Biochemist: The target is ferredoxin: MAIMITDECINCGACEPECPNNAIYEGGAEWRLSDGTSLHGPQTTPMGNSYDADEANPPKSMDIYFIVTDKCTECQGFHDEPQCAAVCPVDCCVDDPDHRETQEQLLAKKAFLHL

The starting antibody Fv is: VH: DVQLQESGPSLVKPSQTLSLTCSVTGDSITSDPWSWIRKFPGNRLEYMGYVKRKGSATYNPSLKSRISITRDTSKNQYYLDLNSVTTEDTATYYCANAPLQYWGQGTLVTVSA VL: DIVLTQSPATLSVTPGNSVSLSCRASQSIRRVLHWYQQKSHESPRLLIKAASKLESGIPSRFSGSGSGTDFTLSINSVETEDFGMYFCQQFIKQPFTFGGGTKLEIK

Here is the predicted structure of the unmutated complex.
Amino acid sequence: MAIMITDECINCGACEPECPNNAIYEGGAEWRLSDGTSLHGPQTTPMGNSYDADEANPPKSMDIYFIVTDKCTECQGFHDEPQCAAVCPVDCCVDDPDHRETQEQLLAKKAFLHL
Amino acid sequence: DVQLQESGPSLVKPSQTLSLTCSVTGDSITSDPWSWIRKFPGNRLEYMGYVKRKGSATYNPSLKSRISITRDTSKNQYYLDLNSVTTEDTATYYCANAPLQYWGQGTLVTVSA
Amino acid sequence: DIVLTQSPATLSVTPGNSVSLSCRASQSIRRVLHWYQQKSHESPRLLIKAASKLESGIPSRFSGSGSGTDFTLSINSVETEDFGMYFCQQFIKQPFTFGGGTKLEIK
């Protein structure tokens, strides 16, 4: 499953640098599909969402760090476990029950993000 | 912008309860977790604990059952109660949000007979 | 508890020169180290998150580096407003702990 951040988050910033895809953003920050990826221009993600990779998107949260689901591979192909969960001092980085993905799907997403 | 202000007594006798109030303006206290920090003479800082967005609190184990952090969402205030104080609790007390981005001005509390 | 040891305790510098302040952790904290400045009669101010991320509004002469157990705060061309106390702090494991501080003073 993709990872999500719960409202237990204390905004310490521990998780952000641990993400190999730059999928984690500070609350209120705009995000781009291109951040930390090889993507540019118009893209349709494996999840079926369309973006211009170089254009800013509104933050998913104003109050906590957030994870962009289309950029989250659960660290598959990089590490044995999600690194954001490993460093969180309050255990707020948890499985997202609304985005169940197989290892095959997550590795395909990694290949998509890092052509 | 978010502003925090501590208030409460500057002098507390040993064995009494130290009680402080933090008044928050510019944001709702339910949208962020809020902490208490103290600075002892000699520049040692201690993270005392914080109140969560849902109202429960987490405390530094060194303070155990002596500490309580609570809030009143209708007043947009949160509170520190430290029981059974000794002279070792003399410090400047700060309120801050949990990640320590916004800080109050600090209030010196002296514990003395 | 994770102990953060800052060195030197006091650092004297002539304005315009550059300095580095050290923070060493008793165990790996990855990159989860924050730096704060506290001037006389002021509250601490967050300078750097996660070892190297400069906080908004902080001058670019401040930078941070390190991971694991060894961390450095660097100030390029110290200005007179930079004198004061500097603290490191870890957010990887509760209880969250601070270093003992480094006093930056005019030479």
């Amino acid at each position: 499953m993709a990872i999500m951040i719960t409202d237990e988050c204390i905004n310490c910033g521990a998780c952000e640098p641990e993400c190999p895809n730059n999928a984690i953003y500070e609350g209120g920050a705009e995000w781009r599909l291109s951040d930390g990826t090889s993507l540019h221009g118009p893209q349709t993600t494996p999840m079926g969402n369309s973006y211009d990779a170089d254009e800013a998107n509104p933050p998913k949260s104003m109050d906590i760090y957030f994870i962009v689901t289309d950029k989250c591979t659960e660290c598959q192909g990089f590490h044995d476990e999600p690194q954001c969960a490993a460093v969180c001092p309050v255990d707020c980085c948890v499985d997202d029950p609304d985005h169940r993905e197989t290892q095959e799907q997550l590795l395909a997403k990694k290949a998509f993000l890092h052509l | 912008d978010v502003q925090l202000q501590e208030s409460g007594p500057s002098l507390v006798k040993p064995s009494q309860t130290l009680s402080l109030t933090c008044s928050v303006t510019g944001d709702s206290i339910t949208s962020d977790p809020w902490s208490w920090i103290r600075k002892f003479p000699g520049n040692r800082l201690e993270y005392m604990g914080y109140v969560k967005r849902k109202g429960s609190a987490t405390y530094n184990p060194s303070l155990k059952s002596r500490i309580s952090i609570t809030r009143d969402t209708s007043k947009n205030q949160y509170y520190l109660d430290l029981n059974s104080v000794t002279t070792e609790d003399t410090a400047t007390y700060y309120c801050a949000n949990a990640p320590l981005q916004y800080w109050g001005q600090g209030t010196l509390v002296t514990v003395s007979a | 508890d994770i102990v953060l040891t800052q060195s030197p305790a006091t650092l004297s510098v002539t304005p315009g020169n550059s300095v580095s302040l050290s923070c060493r952790a008793s165990q790996s904290i990855r990159r989860v180290l924050h730096w704060y400045q506290q001037k006389s009669h002021e509250s601490p101010r967050l300078l750097i998150k996660a070892a190297s991320k400069l906080e908004s509004g902080i001058p670019s002469r401040f930078s941070g580096s390190g991971s694991g157990t060894d961390f450095t705060l660097s100030i390029n061309s110290v200005e007179t407003e930079d004198f004061g106390m500097y603290f490191c702090q870890q957010f990887i494991k509760q209880p969250f702990t601070f270093g003992g501080g480094t006093k930056l003073e005019i030479k």

Structural biologist: Every structure and binding outcome here is predicted, and none is measured.

Biochemist: Numbering each chain sequentially, with H: and L: for the antibody and no prefix for the target, what do H:P99A in CDR-H3 and L:I92F in CDR-L3 do?

Structural biologist: The pair is predicted to be beneficial and is carried forward. H:Pro99 lies against the target's loop residues Ile10 and Asn11, while alanine keeps only Asn11. L:Phe92 grazes Val87 and Pro89, as isoleucine does, and just reaches Ala86. These small changes don't explain the gain.

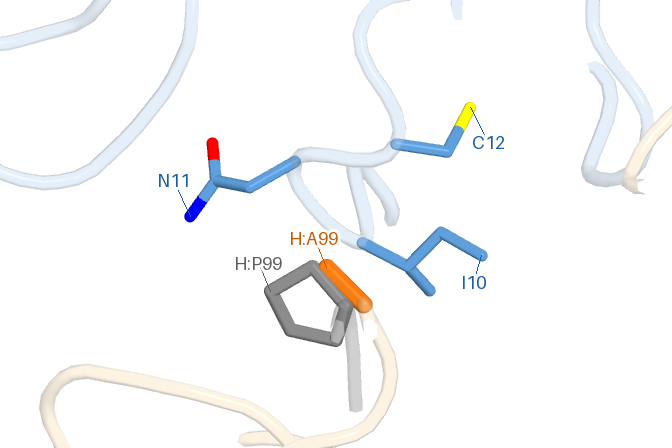
H:P99A beside Ile10, Asn11 and Cys12, with the old side chain gray, the new one orange and target residues blue. Only one of the repeated predictions is pictured each time, with dashes for its possible hydrogen bonds; the text goes by what most predictions agree on, which may be fewer bonds.

Biochemist: What about H:D32Y in CDR-H1 with H:R53H in CDR-H2?

Structural biologist: Predicted binding is much weaker than for the best design so far. Tyrosine loses the hydrogen bond from H:Asp32 to Asn11. H:Arg53 bonds to the backbone of Asp7, Cys9 and Asp63, but the shorter histidine keeps only Asp7. H:Lys52 also stops resting against Glu8, so a thinner polar network is the likely cause.

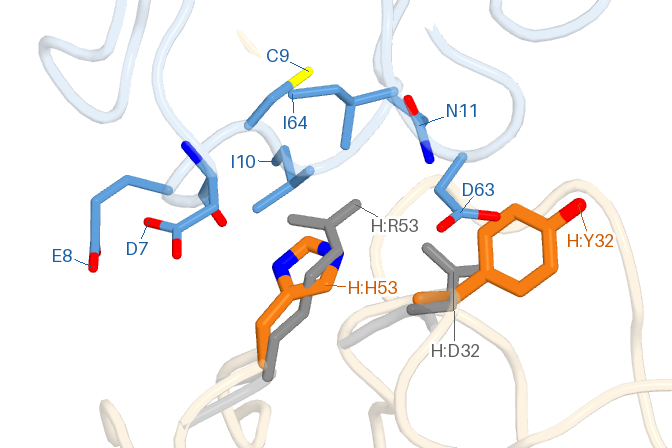
H:R53H and H:D32Y with the target's Asp7 to Asn11, Asp63 and Ile64.

Biochemist: And L:K53H in CDR-L2 with L:F96M in CDR-L3?

Structural biologist: That mutant is predicted to be deleterious. L:Lys53 trades its salt bridge with Glu16 for histidine packing against Pro17. L:Phe96 spans Ile10 and Pro89, whereas methionine holds only Pro89. Either loss could matter.

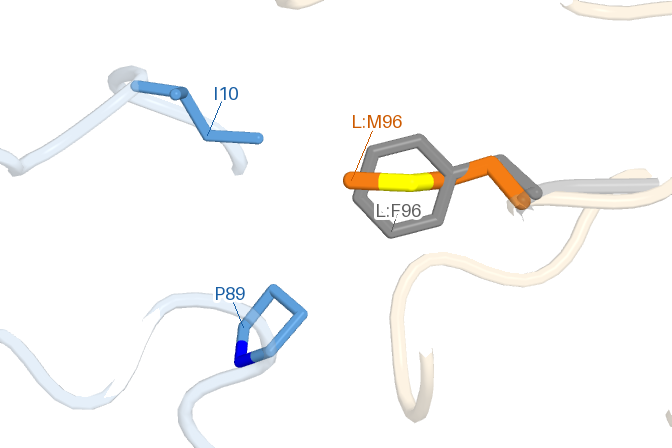
L:F96M with the target's Ile10 and Pro89.

Biochemist: How do H:A99Y and H:Q101K, both in CDR-H3, fare?

Structural biologist: They weaken predicted binding. Tyrosine keeps Asn11 and adds Ile10, while lysine loses glutamine's faint contact with Glu26 and forms no lasting salt bridge, despite its opposite charge. The contacts offer no clear explanation.

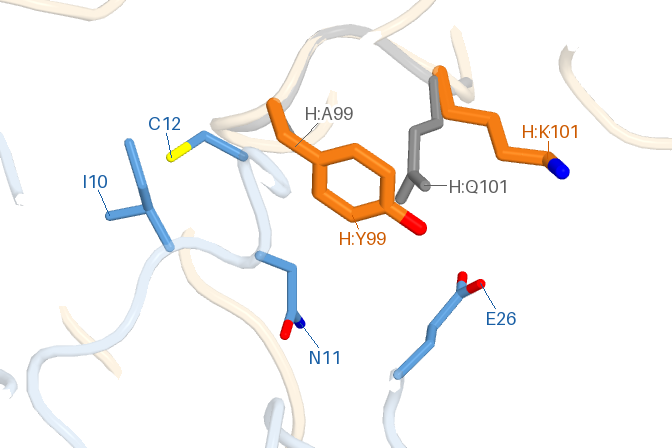
H:A99Y and H:Q101K with the target's Ile10, Asn11, Cys12 and Glu26.

Biochemist: What happens with H:D32N and L:F92R?

Structural biologist: The combination is predicted to be neutral, and the best design so far stays. Asparagine loses the hydrogen bond to Asn11, while arginine bonds to the backbone of Ala86 and lies along Val87, both only brushed by phenylalanine. A loss and a gain may cancel, or neither may matter much.

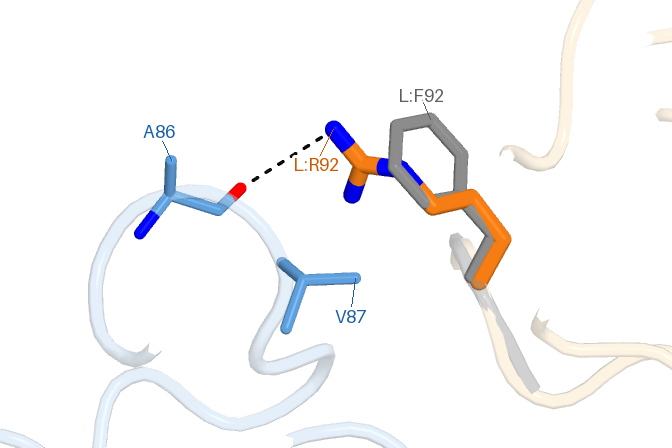
L:F92R with the target's Ala86 and Val87.

Biochemist: What about the framework substitution L:K49M with L:F96Y?

Structural biologist: Predicted binding is far weaker. Methionine cannot make lysine's hydrogen bond to Tyr65 and only skims the target. L:Tyr96 still covers Ile10 and Pro89, but nearby L:Gln94 loses its bond to the Pro89 backbone. The added hydroxyl may disturb CDR-L3, though the substitutions' effects can't be separated.

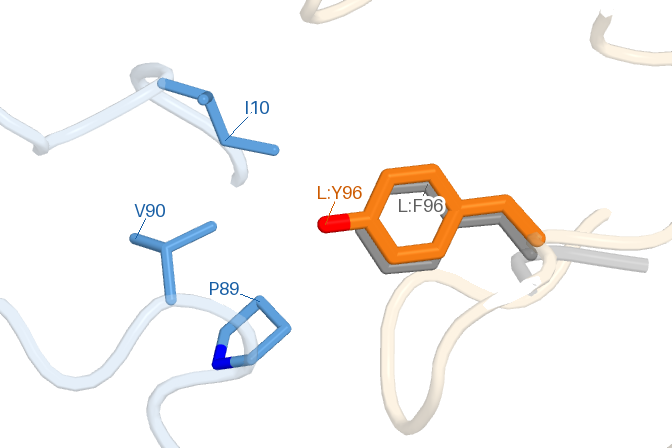
L:F96Y with the target's Ile10, Pro89 and Val90.

Biochemist: And L:R30W in CDR-L1 with L:K93E in CDR-L3?

Structural biologist: Predicted binding is stronger, so both are kept. L:Arg30 makes a salt bridge to Glu18 and a hydrogen bond to Gln83, and touches Val87. Tryptophan gives up the polar bonds and lies across these same helical residues, which suggests that a broad ring suits the patch. Lysine and glutamate at L:93 both merely graze Pro89.

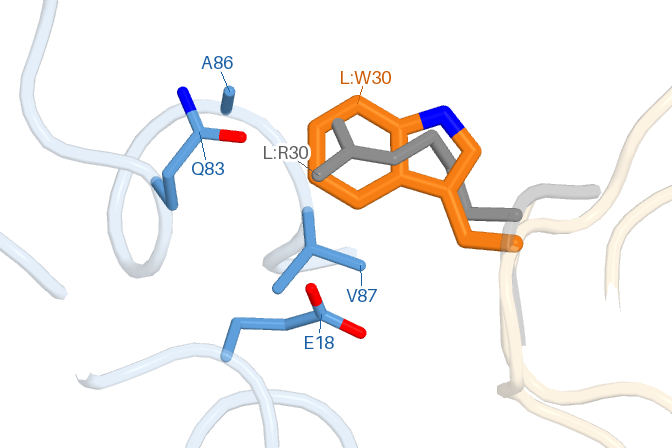
L:R30W with the target's Glu18, Gln83, Ala86 and Val87.

Biochemist: What do H:R53F and L:K49N do?

Structural biologist: Together they are predicted to be deleterious. Phenylalanine sits against Asp7, Asp63 and Ile64 but cannot donate arginine's hydrogen bonds. L:Asn49 bonds to the Cys12 backbone, replacing lysine's links to Glu26 and Tyr65. Meanwhile L:His34 loses its own bond to Cys12, and L:Ala50 leaves Pro17. The new contacts apparently don't repay these losses.

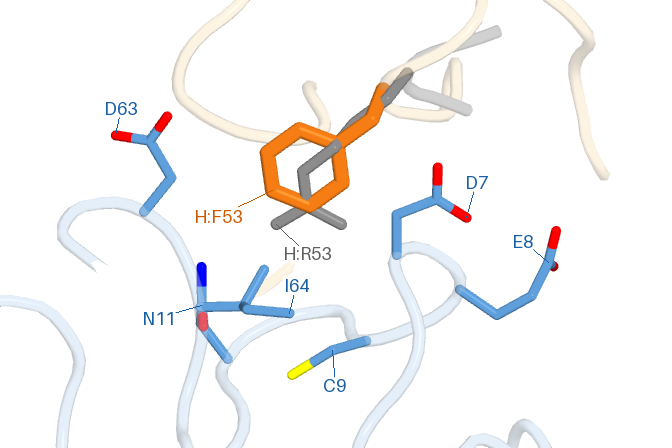
H:R53F with target residues including Asp7, Cys9, Asp63 and Ile64.

Biochemist: How about H:A98I in CDR-H3 with L:R31A in CDR-L1?

Structural biologist: This mutant has much weaker predicted binding. Shortening L:Arg31 removes a salt bridge to Glu18 and a hydrogen bond to the Pro17 backbone. H:Ile98 meets Ile10 as alanine does, but H:Asp32, H:Pro33 and H:Lys52 lose contacts with Asn11, Ile10 and Glu8, respectively. Its extra bulk may push that target loop away.

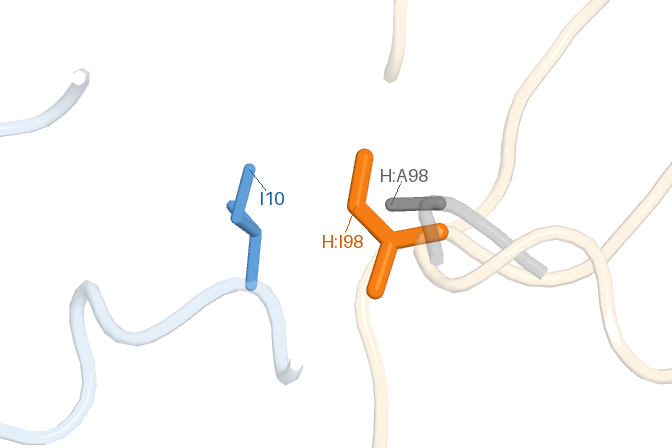
H:A98I with the target's Ile10.

Biochemist: And H:P33G in CDR-H1 with L:F91Q in CDR-L3?

Structural biologist: They are predicted to be strongly deleterious. Beforehand, H:Pro33 and L:Phe91 both press against Ile10, and the phenylalanine also meets Cys12. The mutant can't be placed reliably on the target, so its contacts are unknown. Flexible glycine and polar glutamine plausibly undo the nonpolar seat for Ile10.

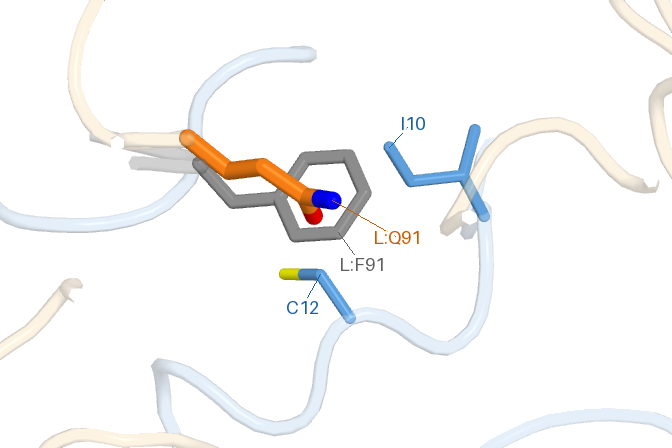
L:F91Q with the target's Ile10 and Cys12.

Biochemist: What happens with L:H34Y in CDR-L1 and L:A50V in CDR-L2?

Structural biologist: The pair is predicted to be beneficial and joins the best design so far. Tyrosine preserves histidine's hydrogen bond to the Cys12 backbone and also nestles against that residue. Valine, like alanine, meets Pro17. A snugger fit may explain the gain, which comes even though L:Lys49 loses its bonds to Glu26 and Tyr65.

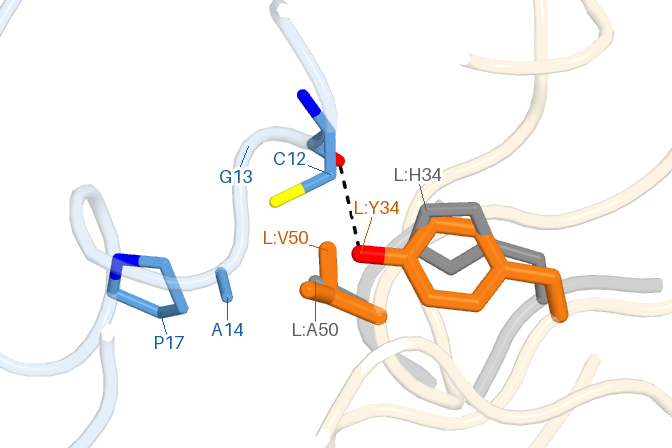
L:A50V and L:H34Y with the target's Cys12, Gly13, Ala14 and Pro17.

Biochemist: What about H:Y50I in CDR-H2 with H:A99D?

Structural biologist: Predicted binding is weaker. The H:Tyr50 ring rests against Ile10, which isoleucine scarcely reaches. Aspartate keeps alanine's contact with Asn11 but brings negative charge toward an acidic target. Either could outweigh the contacts that L:Lys49, L:Val50 and L:Lys53 gain with Asn11, Ala14 and Glu26, respectively.

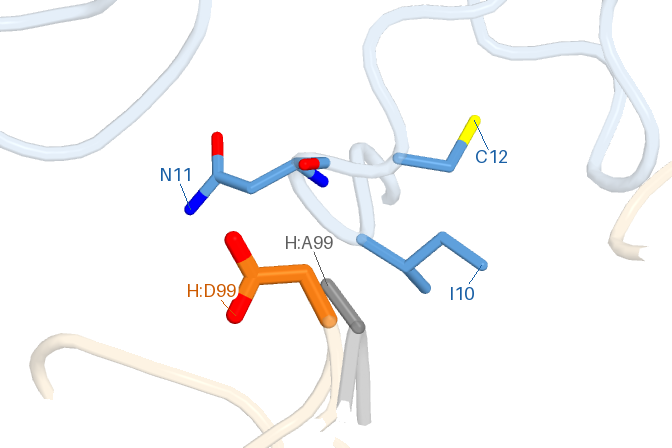
H:A99D with the target's Ile10, Asn11 and Cys12.

Biochemist: How does H:R53H fare alongside L:F91V?

Structural biologist: That pairing is predicted to be deleterious. Histidine touches Ile64 but, of arginine's backbone bonds, retains only the one to Cys9. Valine just brushes Ile10 and Cys12, where phenylalanine fits closely. Both replacements seem too short, and new contacts from H:Lys54, L:Arg31 and L:Val50 don't compensate.

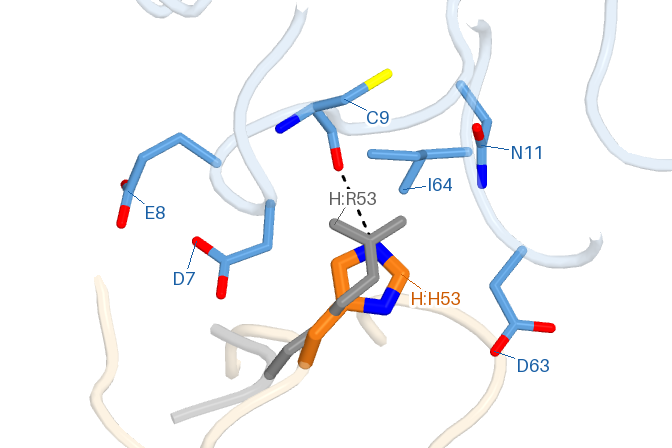
H:R53H with target residues including Asp7, Cys9, Asp63 and Ile64.

Biochemist: And L:W30H with L:V50F?

Structural biologist: Binding is predicted to be far weaker. Tryptophan covers Glu18, Gln83, Ala86 and Val87, while histidine keeps only Val87. L:Phe50 adds Gly13 and Ala14 to valine's contact with Pro17. Lost coverage at L:30 may dominate, or phenylalanine may crowd its site.

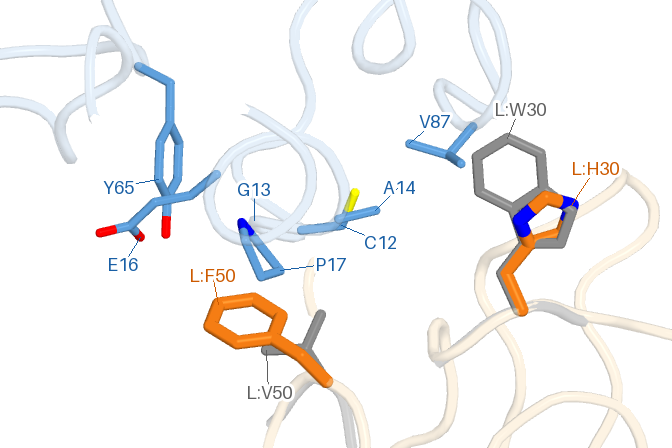
L:V50F and L:W30H with target residues including Gly13, Ala14, Pro17 and Val87.

Biochemist: What do H:K52T in CDR-H2 and L:W30Q do?

Structural biologist: They give weaker predicted binding. Threonine makes no lasting contact, so lysine's salt bridge and packing with Glu8 disappear. Glutamine only skims Glu18 and Val87 in the patch that tryptophan covers. L:Phe92 also slips off Val87, although L:Val50 gains Ala14. Lost charge pairing and lost surface could both contribute.

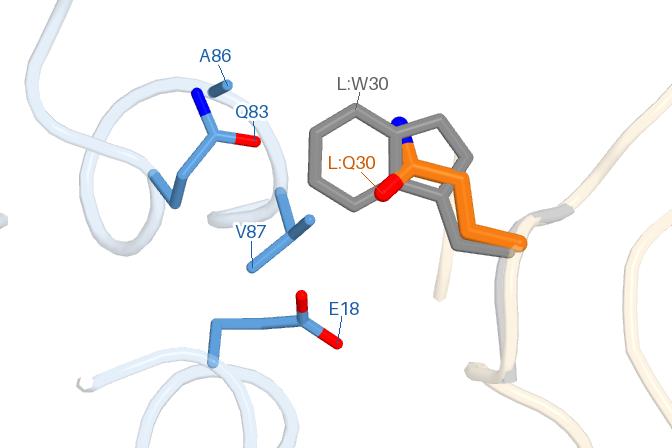
L:W30Q with the target's Glu18, Gln83, Ala86 and Val87.

Biochemist: How about L:K49N with L:F96L?

Structural biologist: The predicted effect is deleterious. Neither new side chain stays in contact with the target. L:Lys49 by now only grazes Glu26 and Tyr65, so losing the L:Phe96 ring against Ile10 and Pro89 is the likelier cause.

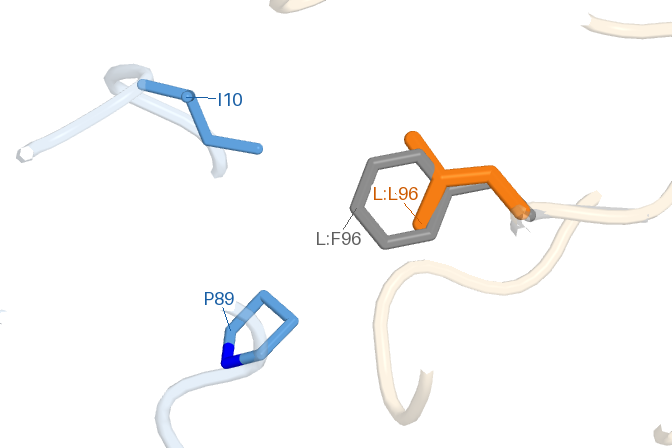
L:F96L with the target's Ile10 and Pro89.

Biochemist: And H:D32V with H:K52N?

Structural biologist: Predicted binding is weaker here. Valine can't reproduce aspartate's hydrogen bond to Asn11, and asparagine loses lysine's salt bridge to Glu8. H:Arg53 exchanges its backbone bonds for a salt bridge to Asp7 and contact with Ile64, while H:Ser31 meets Asp63. This suggests that the arginine's neighbors help position it.

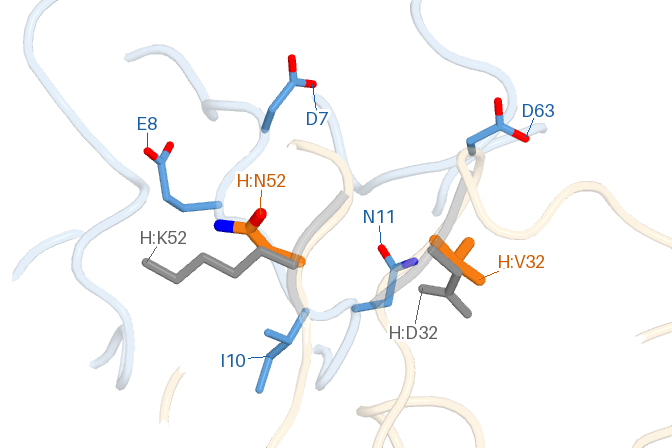
H:D32V and H:K52N with the target's Asp7, Glu8, Ile10, Asn11 and Asp63.

Biochemist: Which design is best overall?

Structural biologist: The one carrying H:P99A, L:R30W, L:H34Y, L:A50V, L:I92F and L:K93E. Its predicted binding is far stronger than the starting design's, and its interface is modeled with confidence.

Its sequence is: VH: DVQLQESGPSLVKPSQTLSLTCSVTGDSITSDPWSWIRKFPGNRLEYMGYVKRKGSATYNPSLKSRISITRDTSKNQYYLDLNSVTTEDTATYYCANAALQYWGQGTLVTVSA VL: DIVLTQSPATLSVTPGNSVSLSCRASQSIWRVLYWYQQKSHESPRLLIKVASKLESGIPSRFSGSGSGTDFTLSINSVETEDFGMYFCQQFFEQPFTFGGGTKLEIK

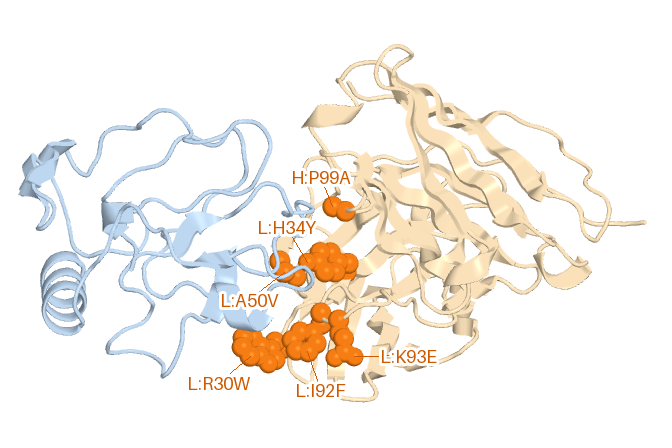
The whole final complex, with the target pale blue, the antibody pale orange and the side chains that differ from the start as orange spheres.

Biochemist: So what does this target want from a binder?

Structural biologist: The substitutions come in pairs, so preferences at single positions are inferences. The predictions favor a largely nonpolar seat for Ile10, built from H:Pro33, a small H:Ala98 and the rings of H:Tyr50, L:Phe91 and L:Phe96. Along the same target loop, they favor H:Arg53 donating hydrogen bonds to the backbone, H:Asp32 and a small H:Ala99 at Asn11, and L:Tyr34 at Cys12.

The acidic residues are met by positive charge, with H:Lys52 at Glu8, H:Lys54 at Asp7, L:Lys53 at Glu16 and L:Arg31 at Glu18, although H:Lys54 is never varied. On the helices, the predictions favor a broad tryptophan at L:30, with L:Phe92 beside Val87 and a compact L:Val50 against Pro17.

They argue against shrinking the aromatic residues around Ile10 or the tryptophan at L:30, replacing H:Arg53 with a ring, and removing the charge at H:52 or L:31. More tentatively, they also disfavor extra bulk at H:98, H:99 or L:50 and a hydroxyl at L:96.